Student: The target is a phosphate ABC transporter substrate-binding protein from Alteromonadales.

Its sequence is: MNRYLYLLILCFLGPVKTAMANDALIIVANTPDASIQLTRQQVRNLFMGGALSYDLNAVALPPENHTRVLFNTKVVGLTESRIQSYWAQMRFTGRKKAPKEINNEQQVLEYLKTHQGSIGYLPAGMPLPDELTVVYQIN

The starting binder is: EEEEEEEEEDIEFFYEMFLELYLATLKKLKEMKKEGVNSEEYREKAKFLLQNLAEMEEIFRRMVQ

This is the structural model for those sequences.
Amino acid sequence: MNRYLYLLILCFLGPVKTAMANDALIIVANTPDASIQLTRQQVRNLFMGGALSYDLNAVALPPENHTRVLFNTKVVGLTESRIQSYWAQMRFTGRKKAPKEINNEQQVLEYLKTHQGSIGYLPAGMPLPDELTVVYQIN
Amino acid sequence: EEEEEEEEEDIEFFYEMFLELYLATLKKLKEMKKEGVNSEEYREKAKFLLQNLAEMEEIFRRMVQ
Repeated sequence: MNRYLYLLILCFLGPVKTAMANDALIIVANTPDASIQLTRQQVRNLFMGGALSYDLNAVALPPENHTRVLFNTKVVGLTESRIQSYWAQMRFTGRKKAPKEINNEQQVLEYLKTHQGSIGYLPAGMPLPDELTVVYQIN
Repeated sequence: EEEEEEEEEDIEFFYEMFLELYLATLKKLKEMKKEGVNSEEYREKAKFLLQNLAEMEEIFRRMVQ
């Protein structure tokens, strides 16, 4: 019985990794410096309104969007409920504003194309115009 | 290893989020007192603010255990 517990643990970890690897994300910016690369920490600080956000303005997808669920899980490490509670409190106190919400992935792509200094997240498989830079990728 | 470094970065990130929620909570509670919000409304909004703070603290606490 105890030996099967170890096998169950291994199976649990294996499927979770495989599922996450199949839903890859890219973080895309409109920036004059195409060589910019960000860490996961820098990305989530930008999207949660941290001090590392100089001239990059984050945009987000709306709640319940599948790509947003992946971003919240893989990059931020919080559930949607926790993230909305955080921003509700920031709005309630007037301290910070949440990223602008844009209705879908294609509209995010169009927004990024037309707004220098913008940054957003998209599924890894989306075709990107040459003007945009992938600054972080997670599988 | 890389997993330990990532865990330390998570701890710092959630600590900063907790600190921001804490400061926001203090500011709002002080403002509601100054504005003279009735005691029932003050208690209800304080519970909401303190619950959000406690839930973020719990996330941070679990990471340092």

Tutor: Every structure and outcome here comes from computing and comparing predicted complexes, not from measurement.

Student: Should E55D in the binder be considered a gain in predicted binding?

Tutor: No, it is predicted to be neutral. E55, in the binder's second helix, forms a salt bridge with target R82. The shorter aspartate makes no consistent contact, and binder F14 loses its packing against target G77, yet neither loss appears to cost much here. The starting design stays.

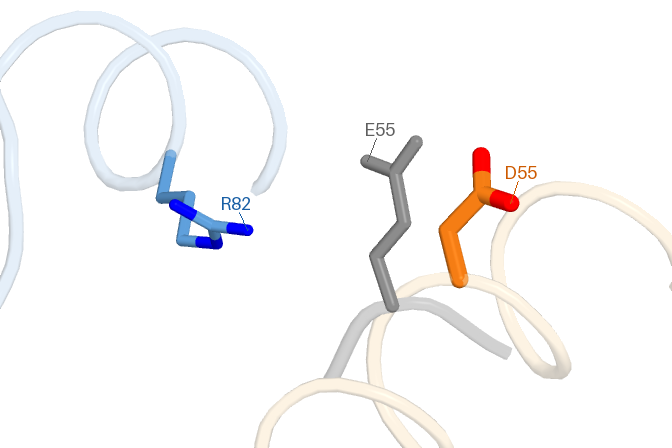
E55D beside target R82, with the old side chain gray, the new one orange and the target's residues blue. Each close-up shows one of several predicted models, with close polar atoms joined by dashes; a bond that most other predictions lack is treated as absent in the text.

Student: What is the predicted outcome of E9I?

Tutor: Impaired binding. E9, in the binder's first helix, makes backbone hydrogen bonds with target Q41 and R44 and rests against Q41. With isoleucine, the binder cannot be placed reliably. A branched, nonpolar side chain may suit this polar patch poorly.

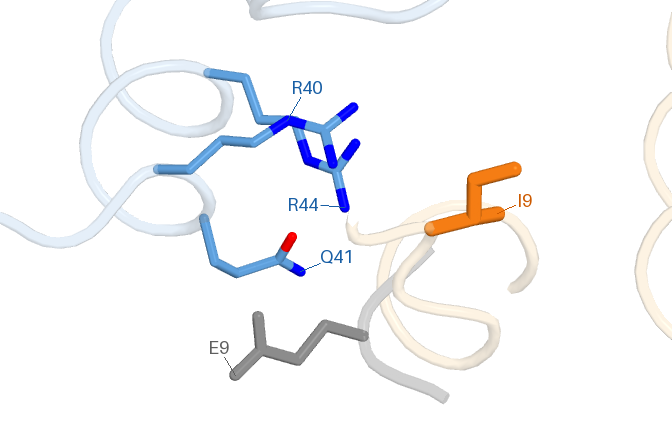
E9I laid onto the earlier design's pose, with target R40, Q41 and R44.

Student: How does D10L rank against the best design so far?

Tutor: Below it in predicted binding. D10, in the first helix, forms salt bridges with target R40 and R44. Leucine has no charge to offer those arginines, which probably explains the decline, although the mutant's placement is too uncertain to describe new contacts.

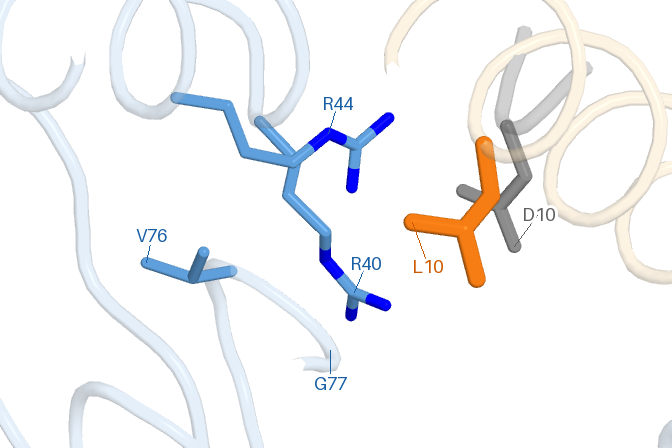
D10L with target R40, R44, V76 and G77.

Student: Does K45A weaken or strengthen predicted binding?

Tutor: It strengthens it greatly. Lysine and alanine at this second-helix position both lie against target F92, but the surrounding contacts change. Binder E44 now meets F92, binder F48 meets target A88, and binder Q51 hydrogen-bonds to target S85. In the first helix, E9 loses its backbone hydrogen bond with target R44, while F13 and M17 part from target V76 and L78, respectively. Removing a long, charged side chain plausibly lets the second helix settle more closely around F92. K45A is carried forward.

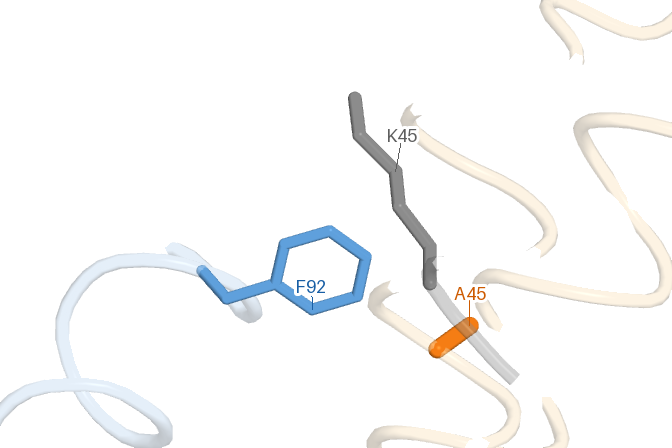
K45A beside target F92, with the old binder laid onto the new pose.

Student: Is adding F48A worse for binding than keeping K45A alone?

Tutor: Yes, it is predicted to be far worse. The ring of F48, in the second helix, covers target A88, Q89 and F92. Alanine reaches only Q89, and binder E44 loses target F92. New packing between binder E55 and target R82 apparently cannot replace that broad surface.

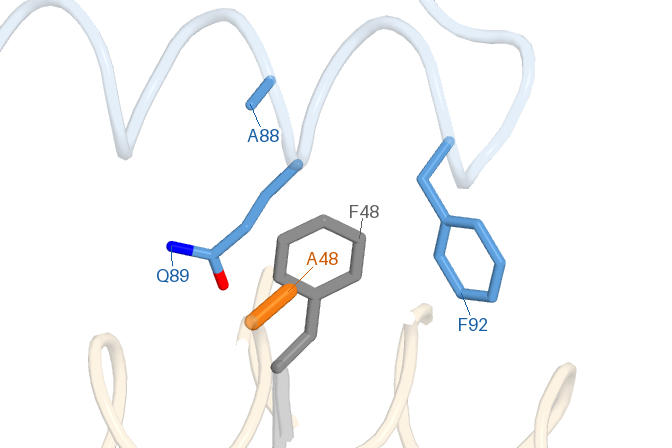
F48A with target A88, Q89 and F92.

Student: Does L21Y count as a gain-of-binding mutant?

Tutor: No, it shows a large predicted loss. L21, in the first helix, nestles among target Y86, Q89 and M90. With tyrosine, no dependable arrangement of the complex emerges. The likely inference is that this spot fits leucine but cannot accommodate a larger ring with a polar tip.

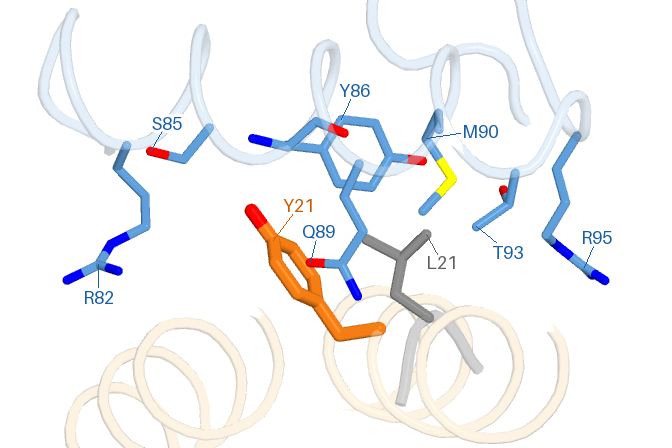
L21Y among target residues including Y86, Q89 and M90.

Student: How would you characterise the outcome of F48E?

Tutor: Severely impaired binding, as modelled. Glutamate keeps the contact with target Q89 but gives up A88 and F92. Binder E44 also leaves F92, and binder Q51 loses its hydrogen bond to target S85. A carboxylate seems a poor substitute for a ring against this largely nonpolar surface.

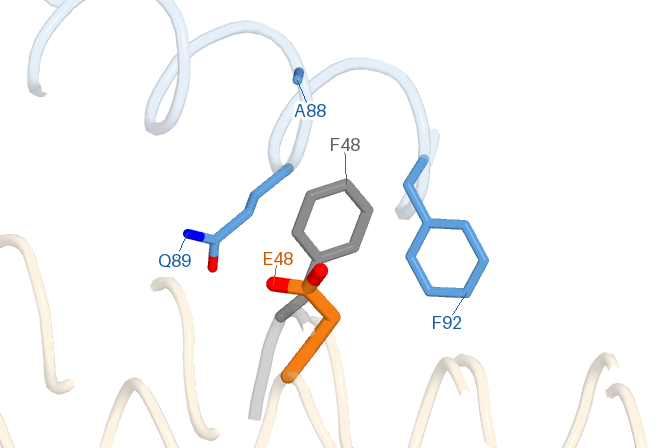
F48E with target A88, Q89 and F92.

Student: Where does F48Y stand relative to the best design so far?

Tutor: Level with it in predicted binding. Tyrosine lies across target A88, Q89 and F92 just as phenylalanine does. This suggests that the aromatic ring does the work and that the hydroxyl is tolerated without adding anything. The binder keeps F48.

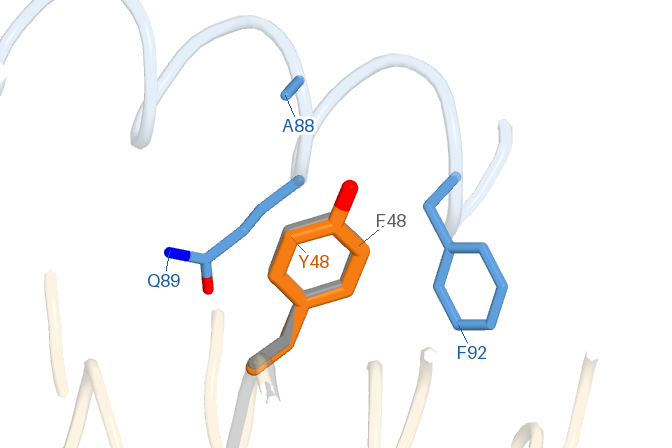
F48Y with target A88, Q89 and F92.

Student: Is K28M expected to strengthen binding or weaken it?

Tutor: To weaken it. K28, in the first helix, leans on target F92 and hydrogen-bonds to its backbone. Methionine keeps the packing and adds target T93, but has no amino group to donate that bond. The extra packing seems to be worth less than the polar contact.

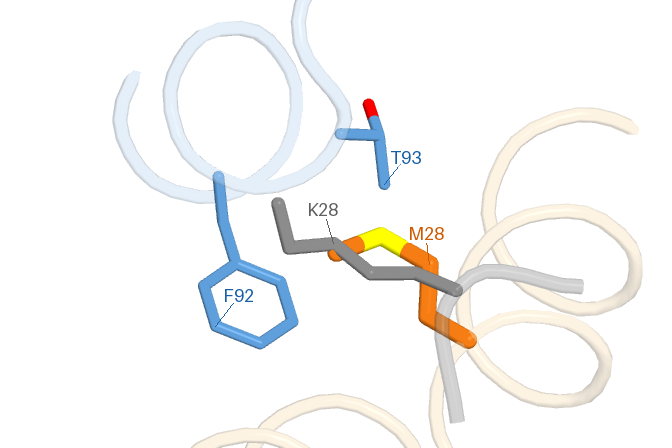
K28M with target F92 and T93.

Student: Is F48S a poorer binder than the best design so far?

Tutor: Yes, much poorer in the prediction. Where phenylalanine spans target A88, Q89 and F92, the small, polar serine only grazes Q89. Together with the alanine, glutamate and tyrosine results, this points to a need for a broad aromatic face.

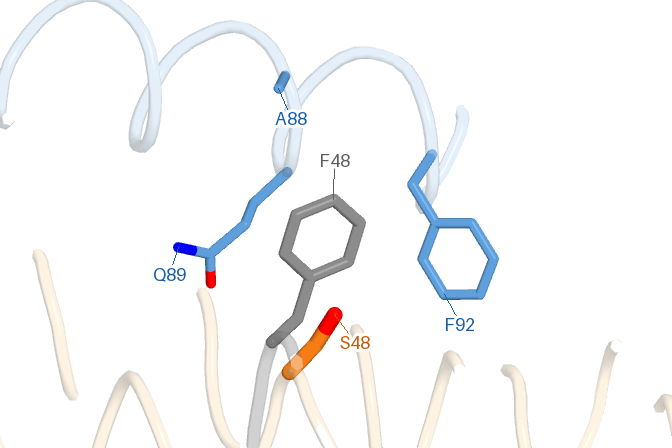
F48S with target A88, Q89 and F92.

Student: Does E55P bring a gain in binding?

Tutor: No, computed binding falls sharply. The salt bridge to target R82 dwindles to a glancing contact. Binder E44 loses target F92, and binder F48 loses both A88 and F92. Meanwhile binder F18 picks up target L78 and Y86, and binder L21 picks up T93. Proline lacks the backbone hydrogen that a helix uses for bonding, so it may distort the second helix and shift the whole interface.

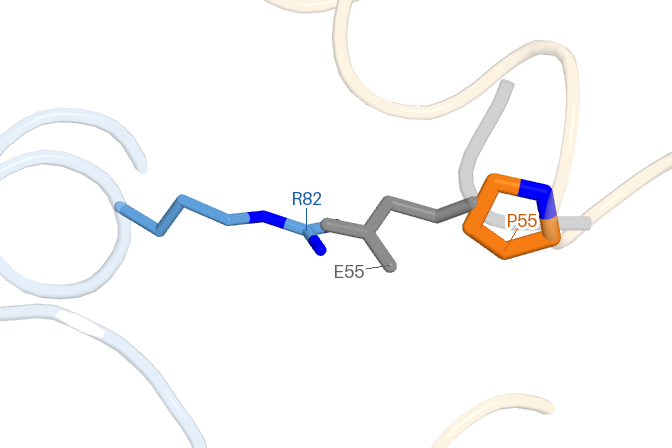
E55P beside target R82, with the old binder laid onto the new pose.

Student: What happens to binding with E44R?

Tutor: It is predicted to be essentially unchanged. Glutamate and arginine at this second-helix position both rest against target F92. Since reversing the charge matters so little, the contact probably uses the hydrocarbon stretch that both side chains have. E44 stays.

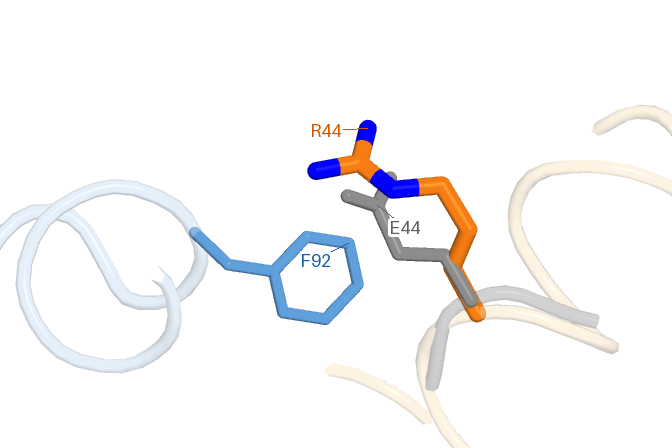
E44R beside target F92.

Student: How should N52T be ranked against the best design so far?

Tutor: Far below it in predicted binding. N52, in the second helix, hydrogen-bonds to target Q89, but so does threonine, and binder E55 even gains packing against target R82. The contacts do not explain this drop.

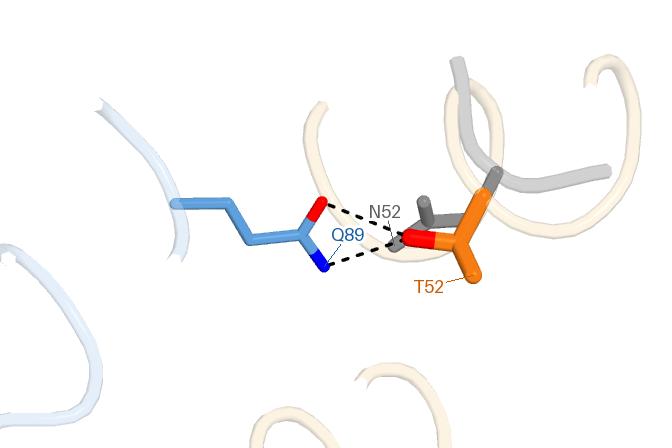
N52T beside target Q89.

Student: Does T25N make binding weaker or stronger?

Tutor: Neither; modelled binding holds steady. T25, in the first helix, only brushes target Q89, F92 and T93, whereas asparagine makes a hydrogen bond to Q89. Such a bond may do little more than replace bonds to water. The substitution is not kept.

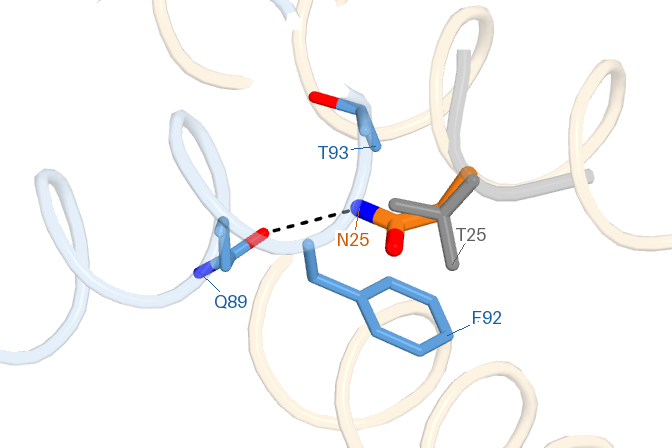
T25N with target Q89, F92 and T93.

Student: Does K28F fare worse than the best design so far?

Tutor: Yes, its predicted binding is far worse. Phenylalanine cannot make lysine's hydrogen bond to the backbone of target F92, and the mutant has no trustworthy placement on the target. Methionine also lacks that bond and suffers less, so the rigid ring may be harder to fit as well.

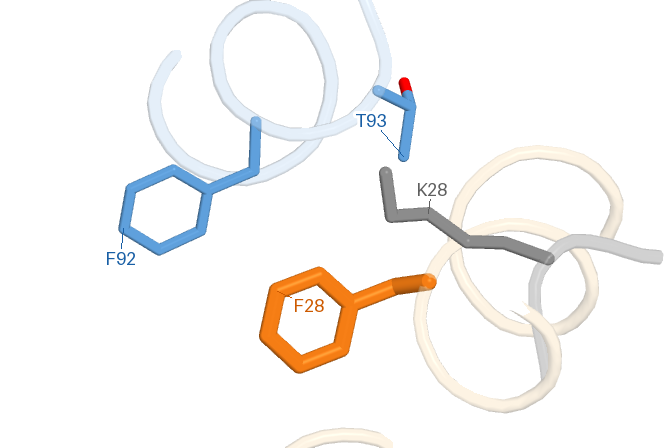
K28F with target F92 and T93.

Student: Should F13L be considered a gain-of-binding substitution?

Tutor: No, it is expected to lose binding. F13, in the first helix, lies against target R44, N45 and M48. Leucine meets target Q41 instead, while binder F14 takes up contact with R44. Being hydrophobic seems insufficient here, perhaps because it takes the reach and flat face of a ring to span the patch.

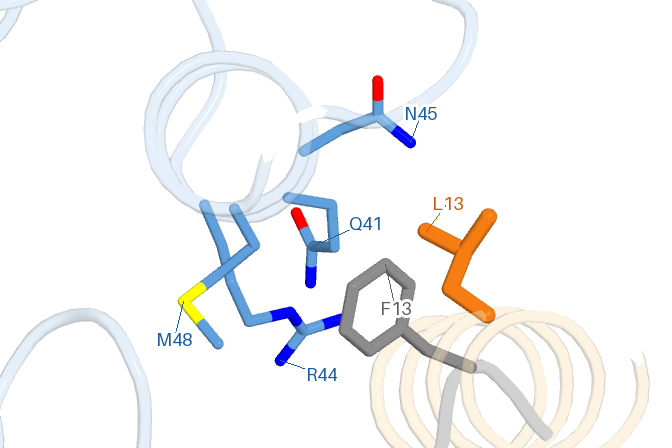
F13L with target Q41, R44, N45 and M48.

Student: How would you describe the outcome of I59V?

Tutor: Improved binding, by the prediction. I59, in the second helix, touches target R82 in the starting design, but with K45A in place neither isoleucine nor the smaller valine makes a lasting target contact. The contacts therefore leave the gain unexplained. K45A/I59V becomes the best design so far.

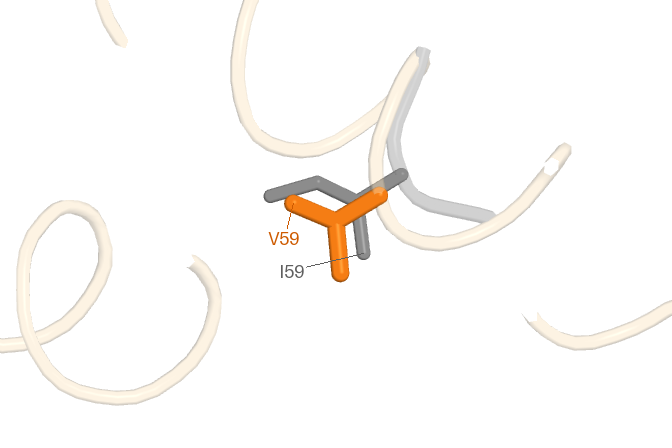
I59V, with no target residue near enough to be drawn.

Student: Where does E55D rank when it is added to K45A/I59V?

Tutor: Below that design in predicted binding. Aspartate keeps the salt bridge to target R82 this time, but binder F13 loses target N45 and binder M17 loses target M48. Holding the bridge with a shorter side chain might tilt the binder at the expense of its first helix. The same substitution is neutral in the starting design, so its effect appears to depend on the rest of the binder.

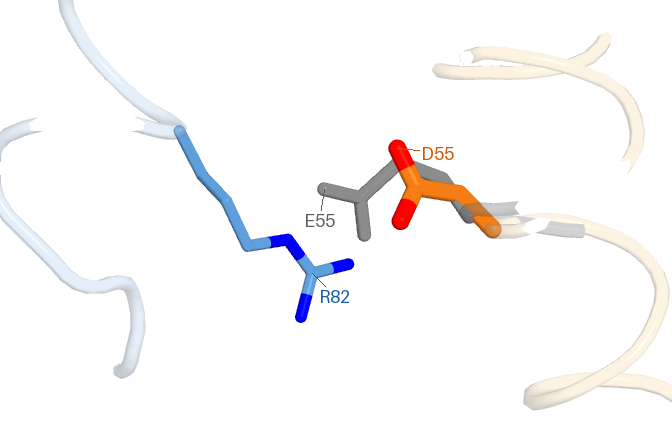
E55D beside target R82.

Student: Does E9L weaken or strengthen binding?

Tutor: It weakens predicted binding. In this design, binder E9 hydrogen-bonds to target Q41 and packs against it. Leucine finds no stable partner, and binder F13 loses target N45. As with isoleucine, a nonpolar side chain seems unable to stand in for glutamate. E9 stays.

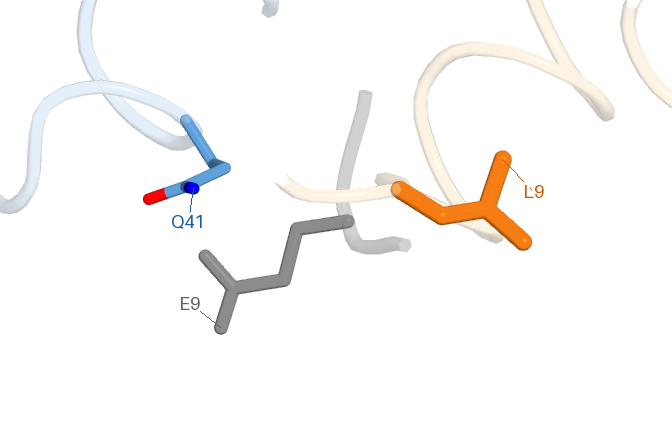
E9L beside target Q41.

Student: Which design is best overall?

Tutor: K45A/I59V, which is predicted to bind far better than the starting design and has a confidently modelled interface.

Its sequence is: EEEEEEEEEDIEFFYEMFLELYLATLKKLKEMKKEGVNSEEYREAAKFLLQNLAEMEEVFRRMVQ

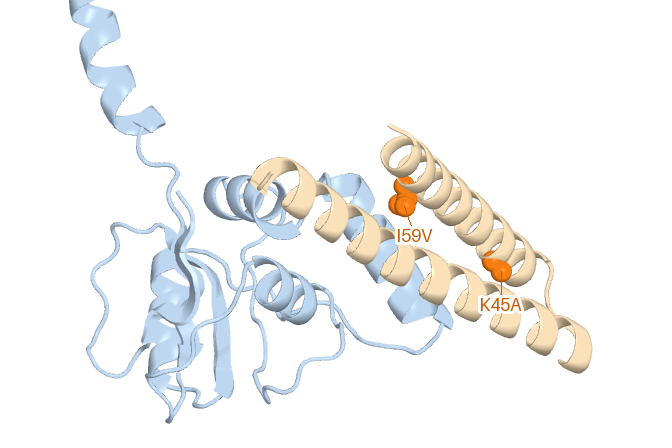
The whole final complex, with the target pale blue, the binder pale orange and the side chains from K45A/I59V as orange spheres.

Student: What does this target want from a binder?

Tutor: The predictions favor a close fit around target A88, Q89 and F92. On the binder's second helix, that means a small alanine at 45, an aromatic ring at 48, either phenylalanine or tyrosine, and asparagine at 52 to bond with Q89. Further along, binder Q51 bonds to target S85, and glutamate at 55 pairs with target R82. Valine is preferred to isoleucine at 59, for no evident reason.

On the first helix, they favor glutamate at 9 for target Q41, and aspartate at 10 for target R40 and R44. The hydrophobic middle is best served by phenylalanine at 13, against target M48 and its neighbours, and by leucine at 21, against target Y86 and M90. Lysine at 28 supplies the hydrogen bond to the backbone of target F92. Binder E6 and E20 also pair with target R40 and R95, respectively, though no mutant tests them.

The predictions tolerate arginine at binder position 44 and asparagine at 25. They argue against nonpolar replacements at 9, 10 and 28, losing the ring at 13 or 48, tyrosine at 21, lysine at 45, threonine at 52, and proline or, in the final design, aspartate at 55.